# Nanobody recognition of an FeS cluster biogenesis domain-containing protein

The target was an FeS cluster biogenesis domain-containing protein from Bacteroidota.

Target sequence: MKISQKAFEAFDQILREQDIPDASVRIYTVQGCCSPSLQMTVTNKPEPGDQKVEINGLAFYIDSMADAILADVIIDYGTNGFRLERTEKTDN

Starting nanobody, numbered sequentially: QVQLVESGGGLVQPGGSLRLSCAASGFTFSNSVMNWYRQVPGQGLEWVTSINSRGTTEYADSVKGRFTVSRDNPKSTVSLQMNSLKPEDTGVYYCMASLPGGLLSLHWGQGTQVTVSS

Computed backbone of the complex, before any changes:
């Protein structure tokens, strides 16, 4: 998983505004009918099986399916909030 | 309980048009940021467009000028008008709600298939 500088600044600001000790971002999947849903929330309590990832001092807890989805993705922050961008386009 | 249901997908020839719709329930729609994502065969999810609570839109470079997102807050719907469709637009299109209140909660629907082929 990679995050852009804009996304890092947004996460950092969001976490600083939380009234929760040791607030971190949790990224996880919710089992849907037909496709996985990717969710992000603030937590200070990881779930069993979460992988901890640290990026520039920010801690993320990522479930196994979310980690697989995010392997080739950069999390970016645009005019209307967070979005997922591909890290590289390959025409093969 | 958040629920998003996409519709309007189908088979269309290159250069054609489709209009996708997403019906939302279980949250305060007017406060949300609504998004469209797509999953192209053999590739991961790709962000397509967003529209915020005030109607401000943003588009991926690959769709600018061809796609138009809109919302109807009284009906709790978001729509995607897709014009000048290309084979590379083929994929499953997902409506995604980004909800306020602490960190963003991102909720996806089940998707609708769009196929652009001769």
């Amino acid at each position: 998983m990679k995050i852009s500088q804009k996304a890092f600044e947004a996460f950092d600001q969001i976490l600083r505004e939380q009234d929760i000790p040791d607030a971190s971002v949790r990224i996880y999947t919710v089992q849907g009918c037909c496709s996985p849903s990717l969710q992000m929330t603030v937590t200070n309590k990881p779930e069993p099986g979460d992988q901890k990832v640290e990026i520039n001092g920010l801690a993320f807890y990522i479930d196994s399916m979310a980690d697989a989805i995010l392997a080739d993705v950069i999390i970016d922050y645009g005019t209307n909030g967070f979005r997922l961008e591909r890290t590289e386009k390959t025409d093969n | 309980q958040v629920q998003l249901v996409e519709s309007g997908g189908g088979l269309v020839q290159p250069g054609g048009s489709l209009r996708l719709s997403c019906a939302a329930s279980g949250f305060t729609f007017s406060n949300s940021v609504m998004n469209w994502y797509r999953q192209v065969p053999g590739q991961g999810l790709e962000w397509v467009t967003s529209i915020n609570s005030r109607g401000t839109t943003e588009y991926a470079d690959s769709v600018k000028g061809r796609f138009t997102v809109s919302r109807d807050n009284p009906k709790s719907t978001v729509s995607l008008q897709m014009n000048s469709l290309k084979p590379e637009d083929t994929g499953v299109y997902y409506c995604m709600a980004s909800l306020p209140g602490g960190l963003l909660s991102l909720h996806w629907g089940q998707g609708t298939q769009v196929t652009v082929s001769s």

All structures and changes in binding were predicted by computation, and none was checked experimentally.

## 1. L104V

The binder's Leu104, in CDR3, rested against the target's Phe82. The valine mutant outperformed the starting design in silico and became the running best. Val104 contacted target Met40 instead and formed a backbone-to-backbone hydrogen bond with it. A β-branched residue favors an extended backbone, which may have suited pairing with this target strand.

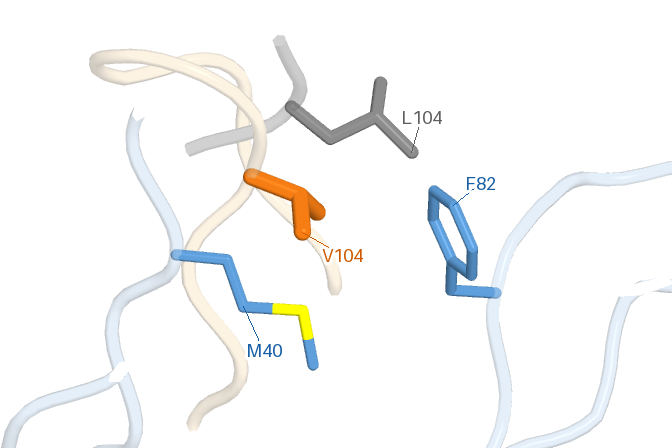
L104V beside target Met40 and Phe82, with the old side chain gray, the new one orange and target residues blue. In every panel, a dashed line is a polar contact in that particular model; only those that persist from model to model count as bonds in the text.

## 2. V33A/S50N

The binder's Val33 (CDR1) grazed Asn80 in a target loop, while Ser50 (CDR2) hydrogen-bonded to it. The predicted effect was strongly negative. No reliable complex emerged, so neither mutation could be singled out, although both altered the surroundings of Asn80.

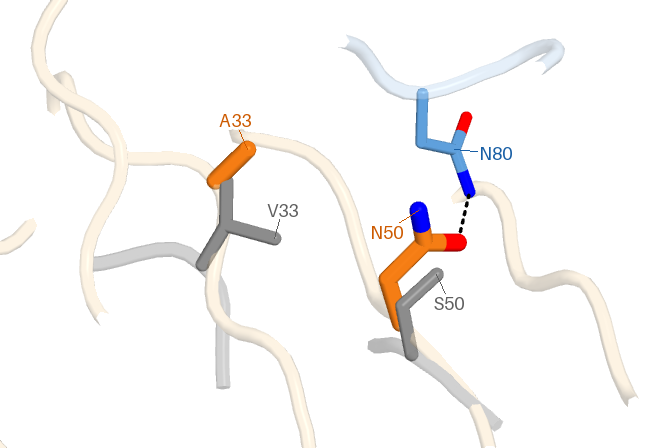
V33A and S50N beside target Asn80.

## 3. N52K/S105P

In the binder, Asn52 (CDR2) hydrogen-bonded to target Asn80, and Ser105 (CDR3) brushed target Leu38 and Gln39. This mutant fell far below the running best in silico, and its placement was uncertain. Lysine may have been too long, or proline, which lacks a backbone NH, may have disturbed the strand pairing.

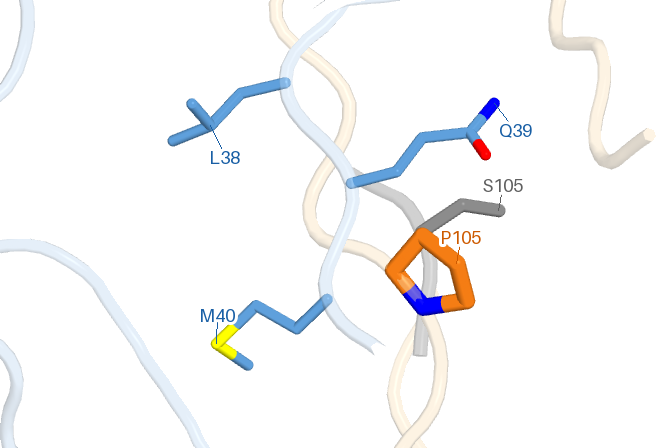
S105P beside target Leu38, Gln39 and Met40.

## 4. S50D/G102F/L106F

The binder's Ser50 hydrogen-bonded to target Asn80. In CDR3, Gly102 skimmed target Met40 and Thr41, and Leu106 met target Leu38 through both side chain and backbone.

The mutations were predicted to be tolerated, about level with the running best, and were not kept. Asp50 preserved the hydrogen bond, Phe102 lay against Thr41, and Phe106 additionally reached target Met40, Phe82 and Leu84. The broader contact brought no evident gain.

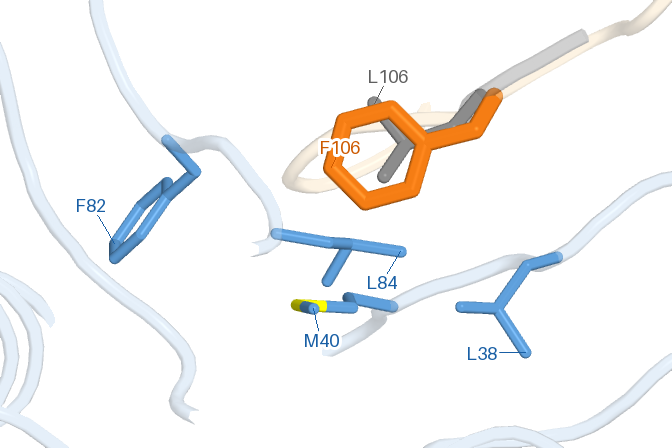
L106F beside target Leu38, Met40, Phe82 and Leu84.

## 5. V33L/L103Q

The binder's Val33 lay at the edge of target Asn80. Leu103, in CDR3, nestled among target Phe11, Ile14, Met40 and Thr41 and shared a backbone hydrogen bond with Met40. The pair was predicted to be severely damaging, and no dependable arrangement was found. A polar amide in a largely hydrophobic pocket was a plausible cause, though Leu33 may have contributed.

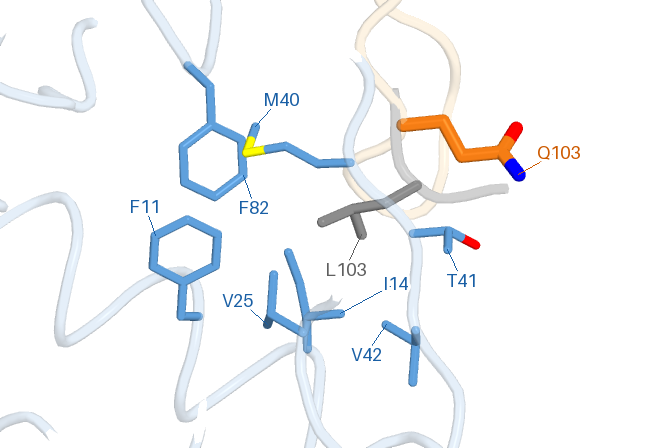
L103Q beside target Phe11, Ile14, Val25, Met40, Thr41, Val42 and Phe82.

## 6. S50D

Here the binder's Ser50, a hydrogen-bond partner of target Asn80, was changed alone. The predicted effect was neutral, and the running best stood. Aspartate made the same contacts, suggesting that either small polar side chain could serve the Asn80 amide.

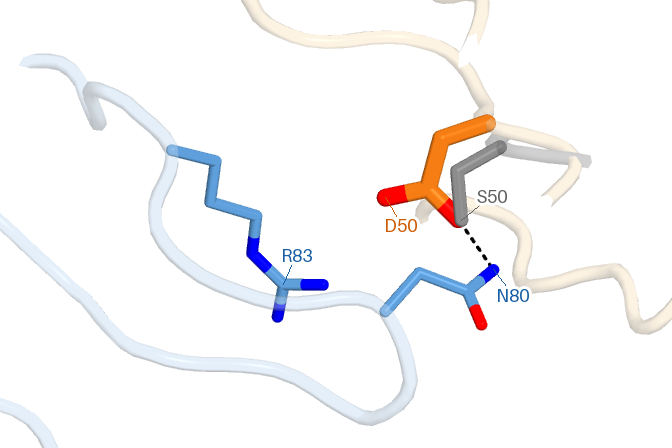
S50D beside target Asn80 and Arg83.

## 7. G102A/L106F

The binder's Gly102 had only glancing contact with target Met40 and Thr41, while Leu106 paired its backbone with target Leu38. The mutant underperformed in silico.

Ala102 hardly reached Thr41. Phe106 touched target Leu38, Met40 and Phe82, but its backbone bond moved to target Ser37, and binder His107 and Trp108 lost contacts with target Ser37 and Ser35. Since Phe106 had preserved the pairing in mutant 4, its effect may have depended on the residue at 102.

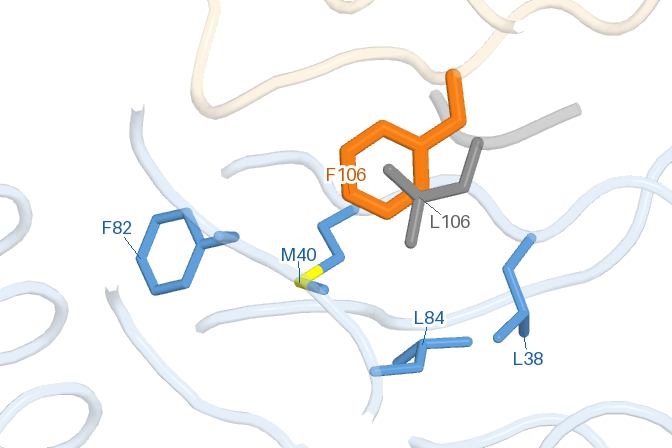
L106F beside target Leu38, Met40, Phe82 and Leu84.

## 8. E58Y/G101I/S105I

The binder's Glu58, in CDR2, formed a salt bridge with target Arg83 and a hydrogen bond to the backbone of target Thr79. Binder Gly101 lightly touched target Met40, as Ser105 did Leu38 and Gln39. The predicted effect was heavily negative, leaving the binding mode unresolved. Tyrosine could not supply the charge for the salt bridge, but either isoleucine might also have crowded CDR3.

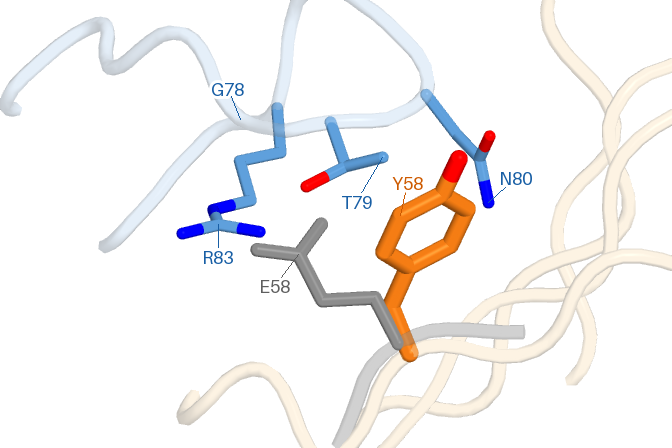
E58Y, overlaid on the earlier design's pose, beside target Gly78, Thr79, Asn80 and Arg83.

## 9. G102F/L103I/L106F

In the binder's CDR3, Gly102 skirted target Met40 and Thr41, Leu103 occupied the pocket by target Phe11 and Ile14, and Leu106 lay along target Leu38. The combination was predicted to be advantageous and became the running best.

Ile103 extended the pocket contacts to target Val25, Val42 and Phe82. Phe102 covered Thr41, and Phe106 spanned target Leu38, Met40, Phe82 and Leu84 with its backbone pairing intact. Both phenylalanines had appeared in mutant 4 without a gain, which suggested a role for Ile103, although it was not tested alone.

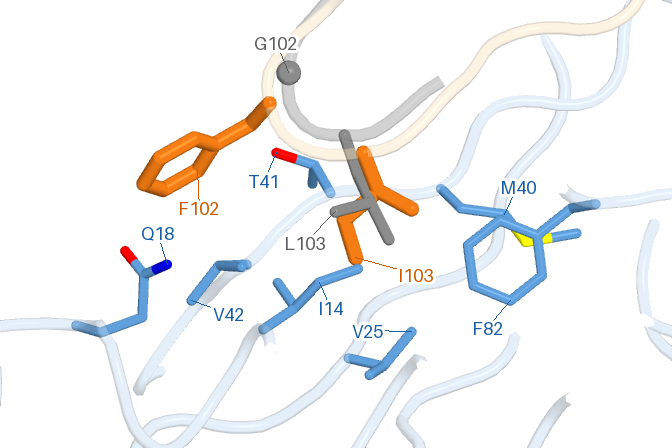
L103I and G102F beside target Ile14, Gln18, Val25, Met40, Thr41, Val42 and Phe82.

## 10. T57I/I103F

The binder's Thr57 (CDR2) was marginal to target Asn80, whereas Ile103 filled the hydrophobic pocket. This mutant underperformed badly in silico. Ile57 remained peripheral, but Phe103 retained contact only with target Thr41. The rigid ring probably did not fit the pocket, implying that hydrophobicity alone was insufficient.

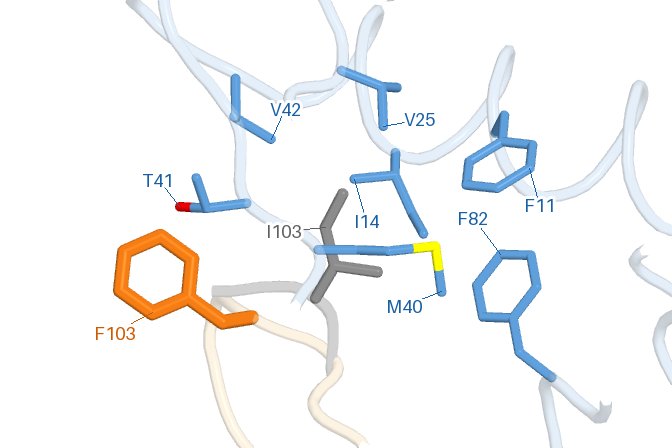
I103F beside target Phe11, Ile14, Val25, Met40, Thr41, Val42 and Phe82.

## 11. T56N/F106Y

The binder's Thr56 (CDR2) hydrogen-bonded through its backbone to target Asn80, and Phe106 lay across target Leu38, Met40, Phe82 and Leu84. The mutations were predicted to be highly damaging. Asn56 kept its bond, while Tyr106 held on only to Leu38. The added hydroxyl was the likelier cause, being costly to bury against a nonpolar surface.

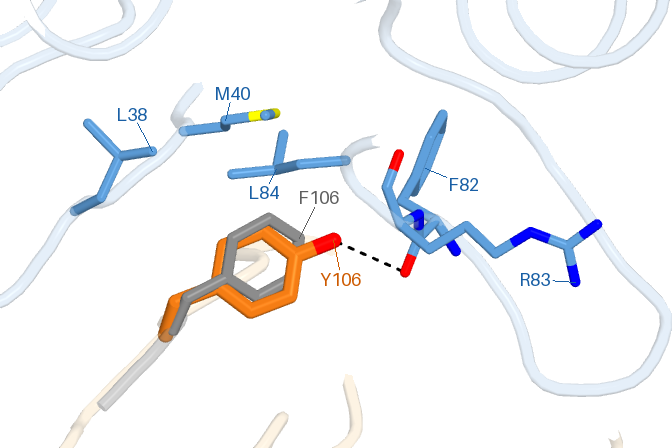
F106Y beside target Leu38, Met40, Phe82, Arg83 and Leu84.

## 12. S50D/N52S

The binder's Ser50 and Asn52 both hydrogen-bonded to target Asn80. The predicted effect was positive, and the mutant became the running best.

Asp50 bonded to Asn80 and fitted against it, while Ser52 stayed in contact without a hydrogen bond. In the binder's framework, Glu46 gained a salt bridge with target Arg86, Gln43 closed against that arginine, and Trp47 reached target Glu85. S50D alone had been neutral in an earlier background, so the smaller Ser52, perhaps together with Asp50, may have let the binder settle differently.

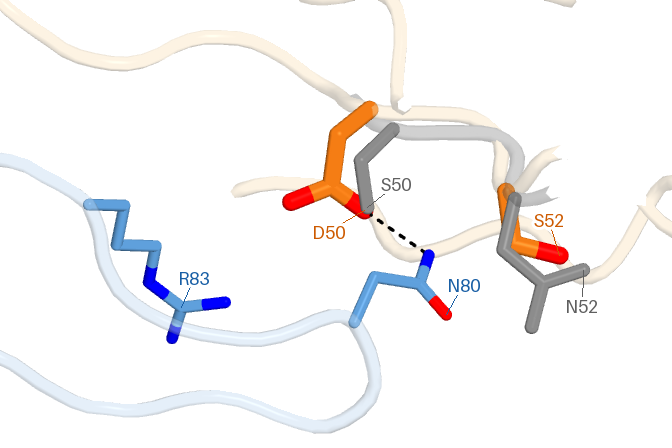
S50D and N52S beside target Asn80 and Arg83.

## 13. D50T/E58T

The binder's Asp50 engaged target Asn80, and Glu58 held target Thr79 by hydrogen bonds and Arg83 by a salt bridge. In silico, the double threonine mutant underperformed by a wide margin and could not be placed reliably. Both carboxylates were gone, and a short, neutral residue at 58 probably could not replace the link to Arg83, though the two effects were not separated.

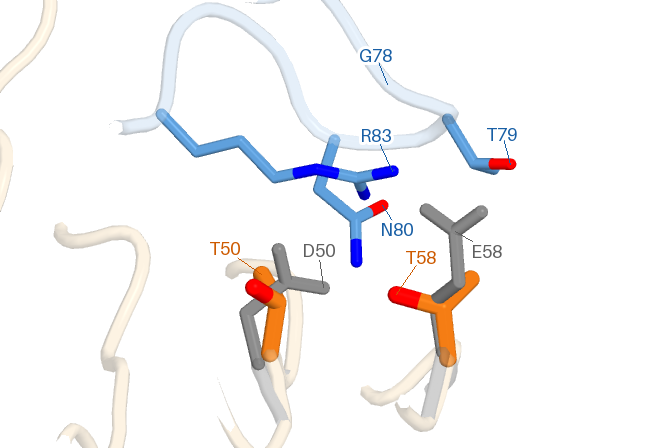
D50T and E58T, overlaid on the earlier design's pose, beside target Gly78, Thr79, Asn80 and Arg83.

## 14. D50Y

The binder's Asp50 sat against target Asn80 and hydrogen-bonded to it. Tyrosine alone was predicted to be very damaging, with no credible complex. A site that had accepted serine and aspartate probably lacked room for an aromatic ring.

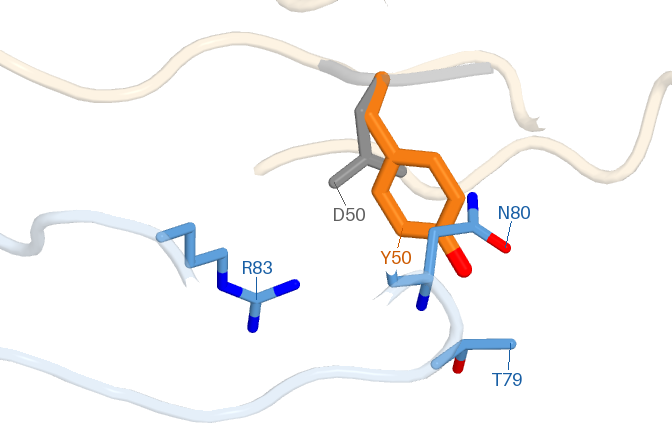
D50Y, overlaid on the earlier design's pose, beside target Thr79, Asn80 and Arg83.

## 15. S52Y

The binder's Ser52 also flanked target Asn80. The predicted effect was sharply negative, and the binder's position became uncertain. As may have happened with lysine in mutant 3, a large side chain here probably obstructed the target loop.

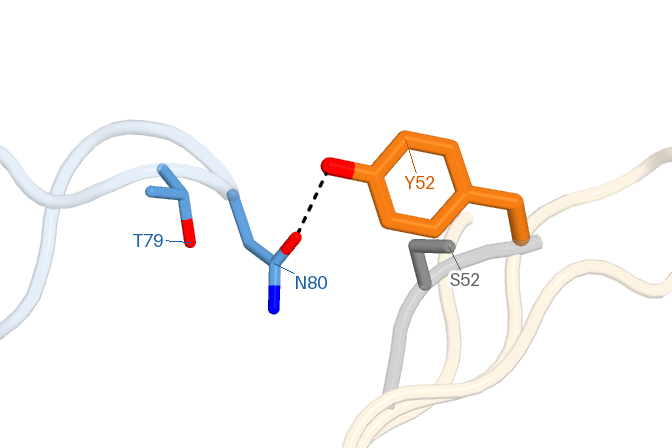
S52Y beside target Thr79 and Asn80.

## 16. V33H/F106I

The binder's Val33 now leaned on target Asn80, and Phe106 covered target Leu38, Met40, Phe82 and Leu84. The mutant greatly underperformed the running best in silico.

His33 gained a hydrogen bond to the Asn80 backbone, but Ile106 kept only its contacts with Leu38. The lost hydrophobic coverage resembled that seen with Tyr106 and may have outweighed the new bond, although histidine could have carried its own cost.

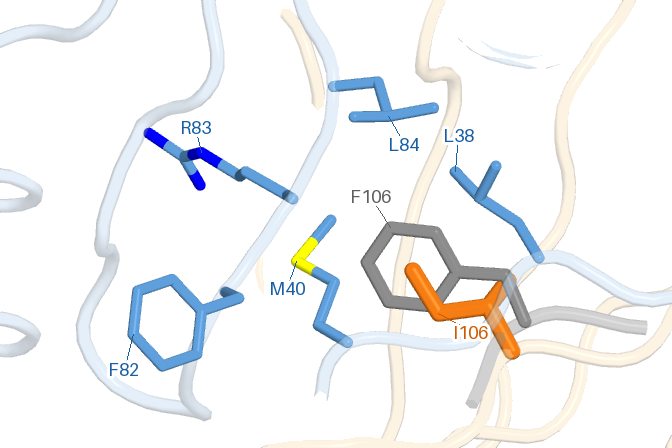
F106I beside target Leu38, Met40, Phe82, Arg83 and Leu84.

## 17. E58H/S98Y/I103L

The binder's Glu58 linked target Thr79 and Arg83, Ser98 (CDR3) just reached target Phe82, and Ile103 occupied the pocket. Together the mutations were predicted to be severely damaging, and no trustworthy arrangement resulted. Leucine had fitted at 103 in earlier designs, so suspicion fell more on the loss of the Glu58 charge or the bulk of Tyr98.

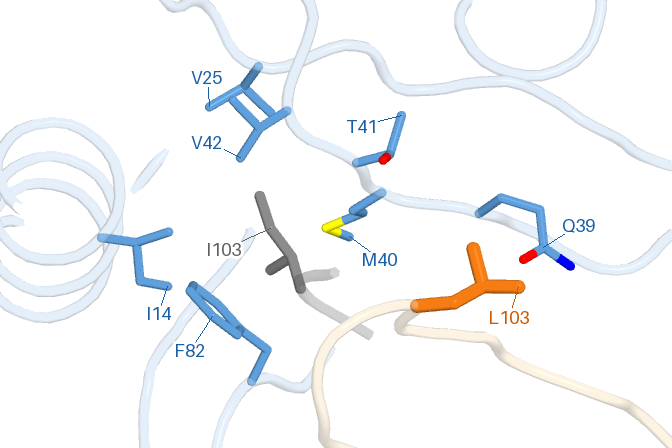
I103L, overlaid on the earlier design's pose, beside target Ile14, Val25, Gln39, Met40, Thr41, Val42 and Phe82.

## 18. S52N/V104L

These mutations restored two starting residues. The binder's Ser52 touched target Asn80, while Val104 touched target Met40 and Phe82 and paired with the Met40 backbone. The predicted effect was strongly negative.

Asn52 regained its hydrogen bond, Leu104 kept valine's contacts, and binder Ser105 drew away from target Gln39. These small differences did not explain the large drop, but its direction agreed with mutants 1 and 12, which had introduced the smaller residues.

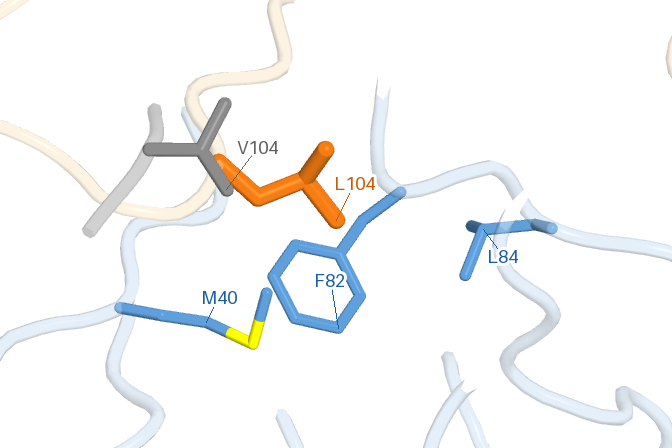
V104L beside target Met40, Phe82 and Leu84.

## 19. I103S

The binder's Ile103 contacted target Phe11, Ile14, Val25, Met40, Thr41, Val42 and Phe82 and shared a backbone bond with Met40. Serine underperformed drastically in silico.

Ser103 hydrogen-bonded to Thr41 but lost the rest of the pocket and the backbone bond, and binder Phe102 and His107 lost their contacts with target Thr41 and Ser37. The aliphatic side chain had apparently anchored the surrounding loop as well.

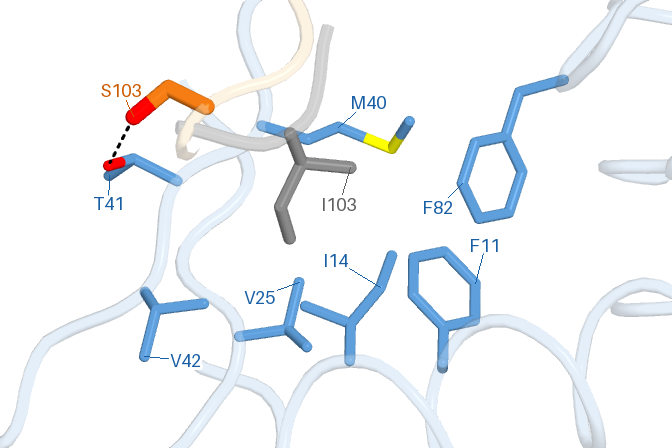
I103S beside target Phe11, Ile14, Val25, Met40, Thr41, Val42 and Phe82.

## The final design

Mutant 12 was the best overall, carrying S50D/N52S/G102F/L103I/L104V/L106F. It far outperformed the starting nanobody in silico, and its interface was predicted with confidence.

Final sequence: QVQLVESGGGLVQPGGSLRLSCAASGFTFSNSVMNWYRQVPGQGLEWVTDISSRGTTEYADSVKGRFTVSRDNPKSTVSLQMNSLKPEDTGVYYCMASLPGFIVSFHWGQGTQVTVSS

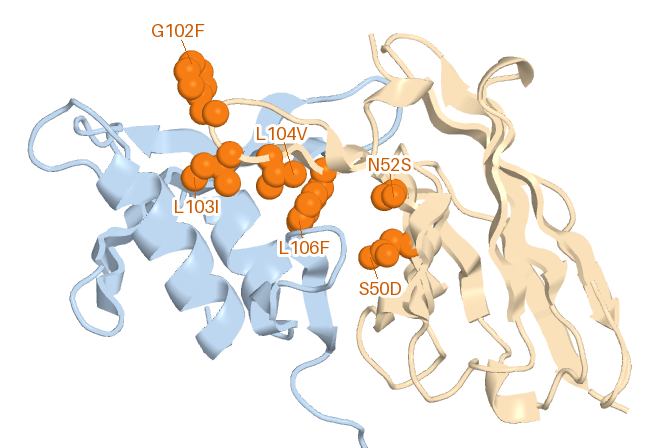
The final complex, with the target pale blue, the binder pale orange and side chains that differ from the start as orange spheres.

## What this target wants from a binder

The predictions favored a CDR3 that paired its backbone with target Leu38 and Met40 while covering the adjacent hydrophobic surface. Binder position 103 needed an aliphatic side chain for the pocket by target Phe11, Ile14 and Val25, with isoleucine in the best design. Valine was preferred at 104. Phenylalanine at 106 reached target Met40, Phe82 and Leu84, and at 102 covered Thr41, though neither showed an independent benefit.

Around target Asn80, the predictions favored small polar binder residues: aspartate or serine at 50 and serine at 52. Binder Glu58 paired with target Arg83, and every mutant lacking it fared poorly, although always alongside other mutations. The binder's framework added Tyr37 against target Leu84, and Gln43 and Glu46 against Arg86.

The models argued against bulk at binder positions 50 and 52, polar or aromatic residues at 103 and, less directly, tyrosine or isoleucine at 106 and replacements for Val33. A new hydrogen bond did not rescue mutants that had surrendered hydrophobic contact.